Researcher: The target is the bacterial UPF0251 protein C0613_03205, or possibly one domain of it: MPRPKKKRCCKGTFAGKAFKPTQIPMDELTKTNLFDDEVEALRLCDVEGHTQEQAGRLMGVSRGTVQRILTSARKKTASAIVHGEALILTDS

The starting binder is a nanobody, numbered sequentially along its chain rather than by an antibody scheme: QVQLQESGGGLVQAGGSLRLSCAASGNTSGIAAMGWYRQAPGKEREFVAGIFRSRIDYADSVKGRFTISRDNAKNTVYLQMNSLKPEDTAVYYCAAYKSSTRSQYWGQGTQVTVSS

Predicted starting complex, target first:
Amino acid sequence: MPRPKKKRCCKGTFAGKAFKPTQIPMDELTKTNLFDDEVEALRLCDVEGHTQEQAGRLMGVSRGTVQRILTSARKKTASAIVHGEALILTDS
Amino acid sequence: QVQLQESGGGLVQAGGSLRLSCAASGNTSGIAAMGWYRQAPGKEREFVAGIFRSRIDYADSVKGRFTISRDNAKNTVYLQMNSLKPEDTAVYYCAAYKSSTRSQYWGQGTQVTVSS
């Protein structure tokens, strides 16, 4: 029986998505929220290679605000990998 | 795809106020950010104020004097500019950003002139 085509859209919406260690139930994991602005800053700067100034112009925030958002986003992401935590993508 | 139309610019005396408007039209679904930039003669375009989803941000030079707001039903962003100074004289540009396509759109600009 062919497997139904499961559409996992990873662009355009972040609500209800999570990243976690496998085979550990969500209710047993420390959870960290990664907000829309944090994900956008990671995408622009760390995935697509924009400067913080260019990301600020795109996002409509100052470069200093991009730096603060990135610092938070990077720490949350690194902590989840190092400590085996769940990252919950939270739509605003 | 997206057209931006600024209005509300003009000549005002120092200490006065102006309210800029920017209406977005065309394919406006997916606009994640709208904001204002300005360019004085001989200077680079600089960030003034913006809204990304629910986050509002201001350049340090305008904090406390300018207020950005939006009307999502009209796809319109506003900039209330109070306590204007001659150094606020610039062409003010509206910008919009679609995060899904990473596309940025600009208006044609509106002149703000603050006389001493």

Where do they meet?

Modeller: On a largely helical surface. The target presents acidic Asp36, Asp37 and Glu40, a patch around Arg43, Leu44 and Glu48, and a stretch from Arg57 to Ile69 that includes a short loop. All structures and binding outcomes here are model predictions, not measurements.

Researcher: The starting design is the current lead. What do S54N and D57Q, both in CDR2, do to it?

Modeller: The predicted effect is strongly negative, with no reliable pose. Binder Ser54 only grazes target Ser92, but Asp57 hydrogen-bonds to the target's Ser62 and Thr65. A longer, neutral glutamine may break that network, though the two changes cannot be separated.

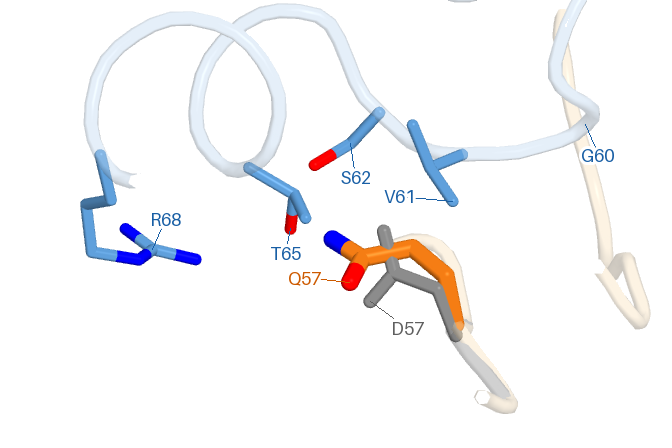
D57Q overlaid on the earlier pose near target Ser62 and Thr65, with the old side chain gray, the new one orange and target residues blue. In every panel, a dashed line is a polar contact in that particular model; the text counts only contacts that most of the models share.

Researcher: And F52G with R55K, also in CDR2?

Modeller: A large negative effect is predicted, and the binder's placement becomes uncertain. Its Phe52 lies against target Asp37, Glu40 and Met59, while its Arg55 forms a salt bridge with Asp37. Glycine removes the ring, and lysine keeps the charge with less reach, so either could matter.

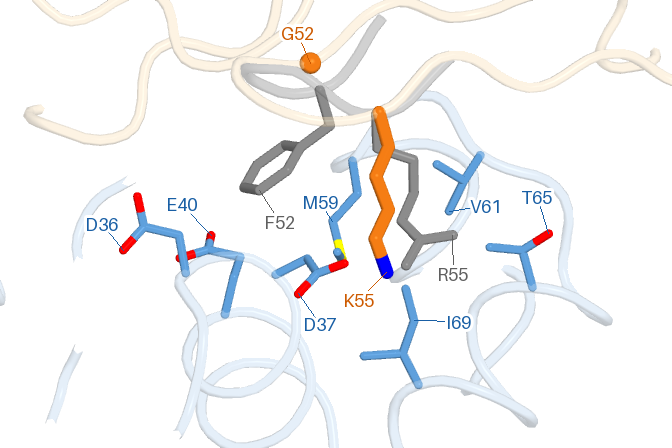
F52G and R55K overlaid on the earlier pose near target Asp37, Glu40 and Met59.

Researcher: What about Q104L, in CDR3?

Modeller: Its predicted effect on this lead is sharply negative, leaving no trustworthy pose. Binder Gln104 touches target Leu58 and hydrogen-bonds to the backbone of Arg57. Leucine cannot make that bond, which this design may depend on.

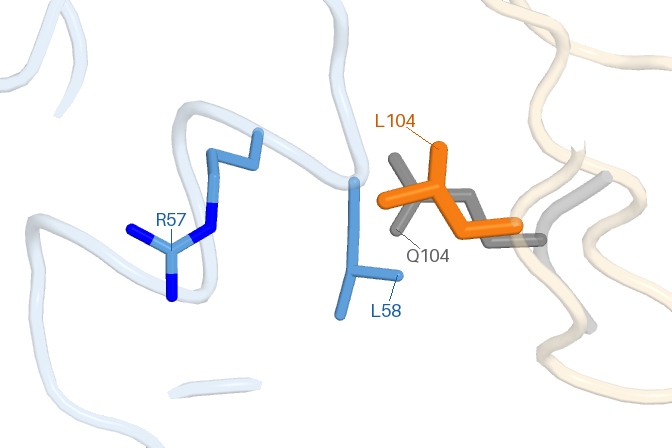
Q104L beside target Arg57 and Leu58.

Researcher: How do R53Y in CDR2 and Y97K in CDR3 fare?

Modeller: The prediction is strongly negative, without a dependable complex. Binder Arg53 pairs with target Asp36, and Tyr97 hydrogen-bonds to target Glu40 while resting on Leu58. The changes remove both a salt bridge and a packing ring, perhaps more than lysine's charge can repay.

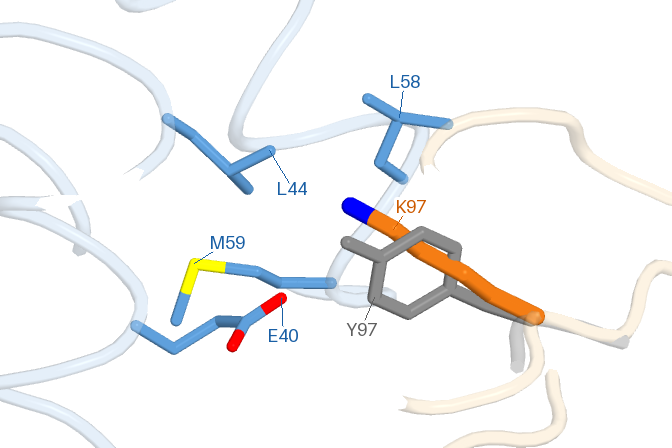
Y97K overlaid on the earlier pose near target Glu40 and Leu58.

Researcher: Take F52N with Y97L.

Modeller: The predicted effect is heavily negative, and no clear pose emerges. Both binder rings normally press against target Glu40. The smaller replacements probably leave gaps, and leucine lacks tyrosine's hydrogen-bonding hydroxyl.

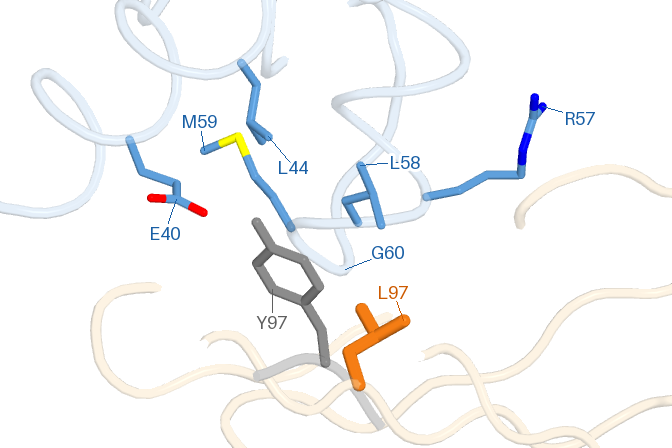
Y97L near target Glu40, Leu44 and Leu58.

Researcher: And F52L with R53V?

Modeller: That pair has a large negative predicted effect, with the docking unresolved. Leucine keeps binder position 52 hydrophobic but loses the flat ring against target Met59, and valine cannot form a salt bridge with target Asp36. Either loss could be responsible.

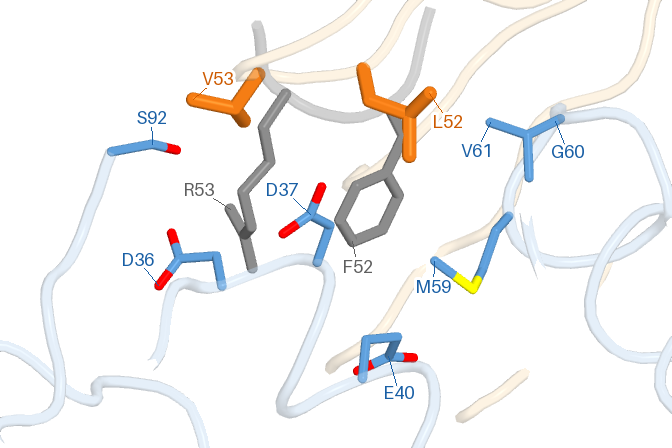
F52L and R53V overlaid on the earlier pose near target Asp36, Glu40 and Met59.

Researcher: What does R102I do in CDR3?

Modeller: The predicted effect is strongly positive, and this becomes the current lead. Binder Arg102 forms a salt bridge with target Glu48 but sits close to the similarly charged Arg43. Isoleucine gives up the bridge and still packs against target Arg43, Leu44 and Glu48. A compact hydrophobic side chain probably fits this patch well while avoiding the repulsion.

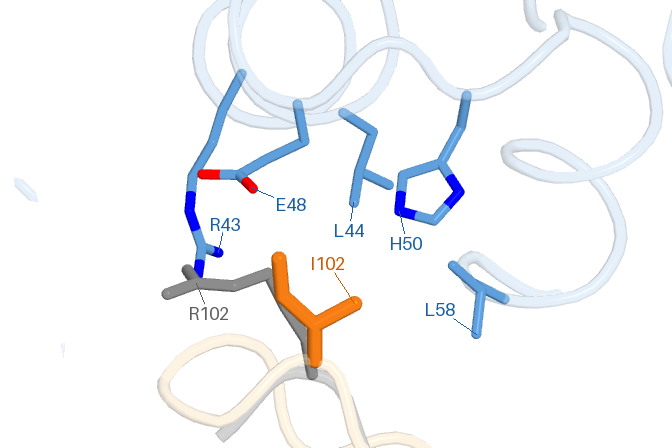
R102I among target Arg43, Leu44 and Glu48.

Researcher: With Ile102 carried forward, how about G50D and R55W in CDR2?

Modeller: Together they give a strongly negative prediction and no credible pose. Binder Gly50 just brushes target Gly60, so aspartate may crowd that loop. Tryptophan at 55 also forfeits the salt bridge to target Asp37.

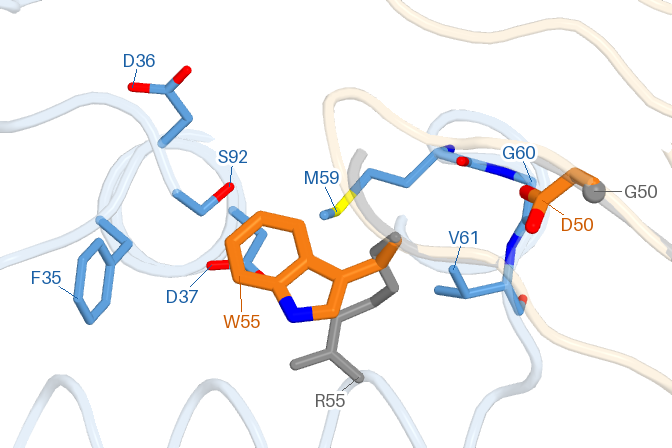
G50D and R55W overlaid on the earlier pose near target Asp37 and Gly60.

Researcher: And I102W?

Modeller: Its predicted effect is large and negative. Tryptophan touches the same target residues as isoleucine, Arg43, Leu44 and Glu48, so the contacts do not explain the drop. Bulk or shape may matter, since being uncharged is evidently not enough.

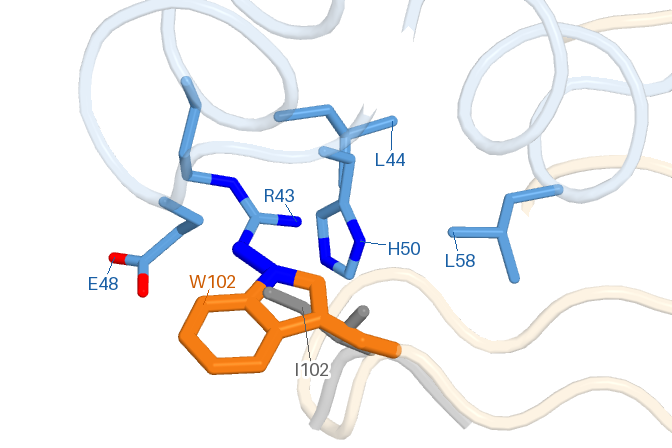
I102W among target Arg43, Leu44 and Glu48.

Researcher: What happens with R53Y and Q104E?

Modeller: The effect is predicted to be negative. Binder Tyr53 spreads over target Asp36, Asp37 and Glu40 but lacks arginine's salt bridge. Binder Glu104 trades the hydrogen bond to target Arg57's backbone for a salt bridge with that residue. Nearby packing shifts too, with binder Phe52 reaching target Ile69 and Arg55 leaving Thr65. The gains apparently do not offset the losses.

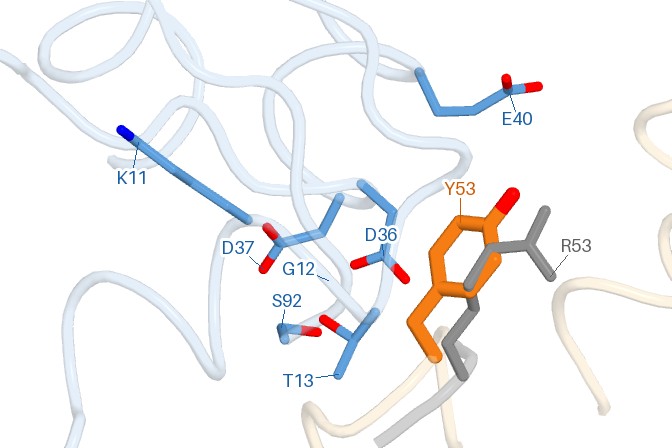
R53Y beside target Asp36, Asp37 and Glu40.

Researcher: How does S100R, in CDR3, compare?

Modeller: The predicted effect is neutral, so the current lead stays. Serine and arginine alike only skim target Arg43, suggesting that this binder position is peripheral.

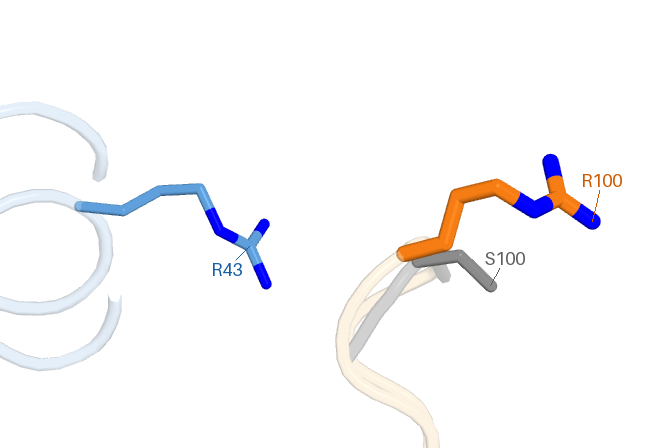
S100R near target Arg43.

Researcher: What about R55Y with I102N?

Modeller: The prediction is steeply negative, with no settled pose. Tyrosine removes the binder's charge pairing with target Asp37, and asparagine puts a polar group where isoleucine meets target Leu44. Both are plausible causes.

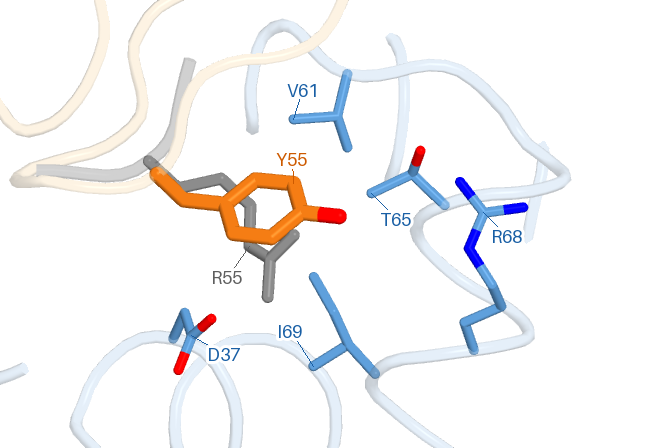
R55Y near target Asp37, Thr65 and Ile69.

Researcher: And A33Y in CDR1, combined with D57Q?

Modeller: A large negative effect is predicted, and the pose is unreliable. Binder Ala33 sits against target Met59, where a tyrosine may not fit. Glutamine at 57 may again disturb the bonds to target Ser62 and Thr65.

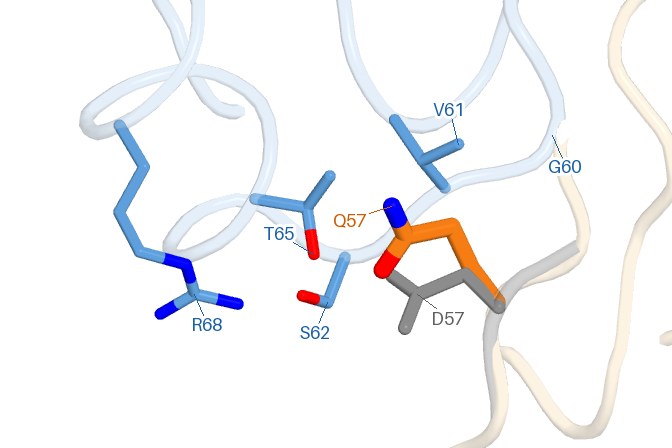
D57Q overlaid on the earlier pose near target Val61, Ser62 and Thr65.

Researcher: Now Y97Q with I102F?

Modeller: Their predicted effect is strongly negative, leaving the complex ill-defined. Glutamine could still hydrogen-bond to target Glu40 but has no ring to lay on Leu58. Phenylalanine, like tryptophan, may suit binder position 102 poorly, though this round cannot isolate that.

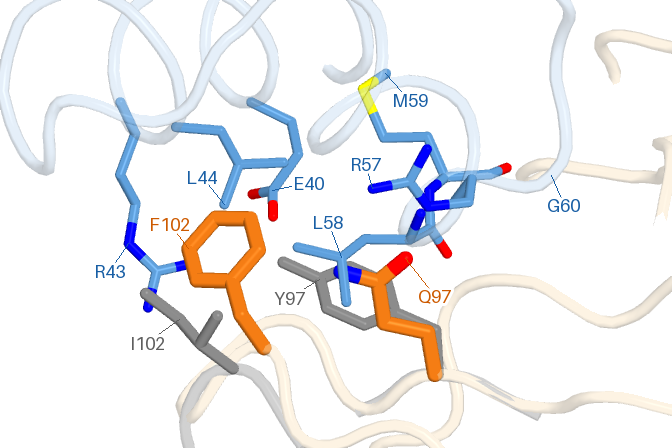
Y97Q and I102F overlaid on the earlier pose near target Glu40, Leu44 and Leu58.

Researcher: How about R53K and D57G?

Modeller: This pair is strongly negative in the prediction, with no convincing placement. Lysine preserves the positive charge facing target Asp36, whereas glycine removes the side chain bonding to target Ser62 and Thr65. The latter seems the bigger loss, but neither is tested alone.

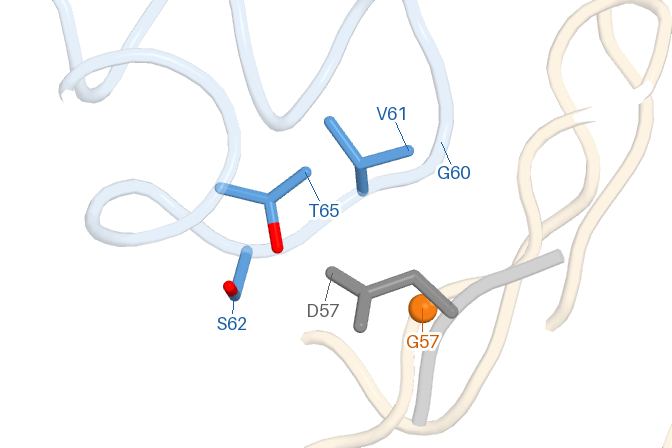
D57G beside target Val61, Ser62 and Thr65.

Researcher: What does S99K do in CDR3?

Modeller: Its predicted effect is negative. Binder Lys99 keeps serine's backbone hydrogen bond to target Arg43 and adds salt bridges with Asp36 and Glu40. Those contacts do not explain the decline, and they show that extra charge pairs need not help.

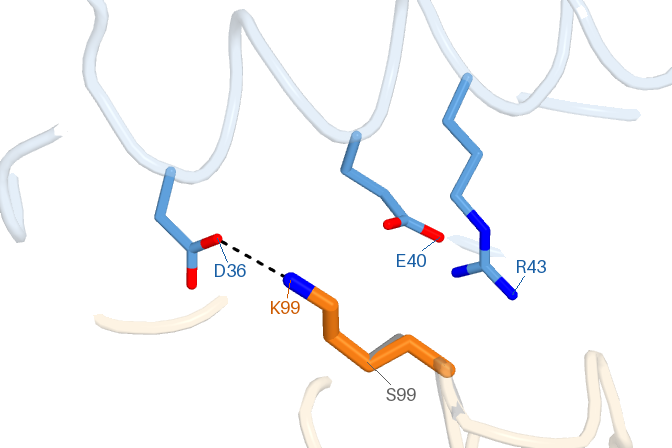
S99K near target Asp36, Glu40 and Arg43.

Researcher: And S100R together with Q104L?

Modeller: The predicted effect is positive, making this the current lead. Binder Arg100 still only skims target Arg43. Binder Leu104 loses the hydrogen bond to target Arg57 but stays against Leu58, which binder Ile102 now reaches too. Since S100R alone is neutral, a small hydrophobic cluster around Leu58 is the likelier explanation. Q104L is strongly negative in the design with Arg102, so its value appears to depend on its neighbours.

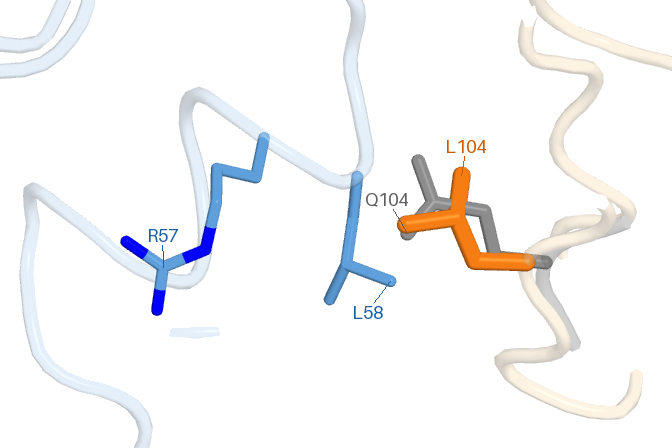
Q104L next to target Arg57 and Leu58.

Researcher: Which design is best overall?

Modeller: The one carrying S100R, R102I and Q104L. It is predicted to be far better than the start, with moderate confidence in its interface: QVQLQESGGGLVQAGGSLRLSCAASGNTSGIAAMGWYRQAPGKEREFVAGIFRSRIDYADSVKGRFTISRDNAKNTVYLQMNSLKPEDTAVYYCAAYKSRTISLYWGQGTQVTVSS

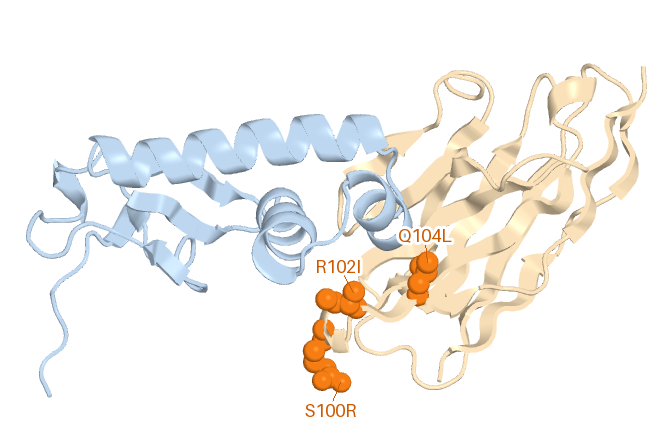
The final complex, with the target pale blue, the binder pale orange and side chains that differ from the start as orange spheres.

Researcher: So what does this target want from a binder?

Modeller: The predictions favor arginines at binder positions 53 and 55, paired with target Asp36 and Asp37, and aspartate at 57, bonding to target Ser62 and Thr65. They favor the binder's Phe52 and Tyr97 rings around target Glu40, Met59 and Leu58. These positions are only changed in pairs, so their individual importance is inferred. The binder's framework residues Tyr37 and Phe47, never varied, cover target Arg57 and the loop from Gly60 to Ser62.

The clearest preference is for a compact hydrophobic residue at binder position 102, against target Arg43 and Leu44, with leucine at 104 apparently helping once it is there. Position 100 tolerates serine or arginine. The predictions argue against arginine or tryptophan at 102, lysine at 99 and, more tentatively, larger residues at 33 and 50.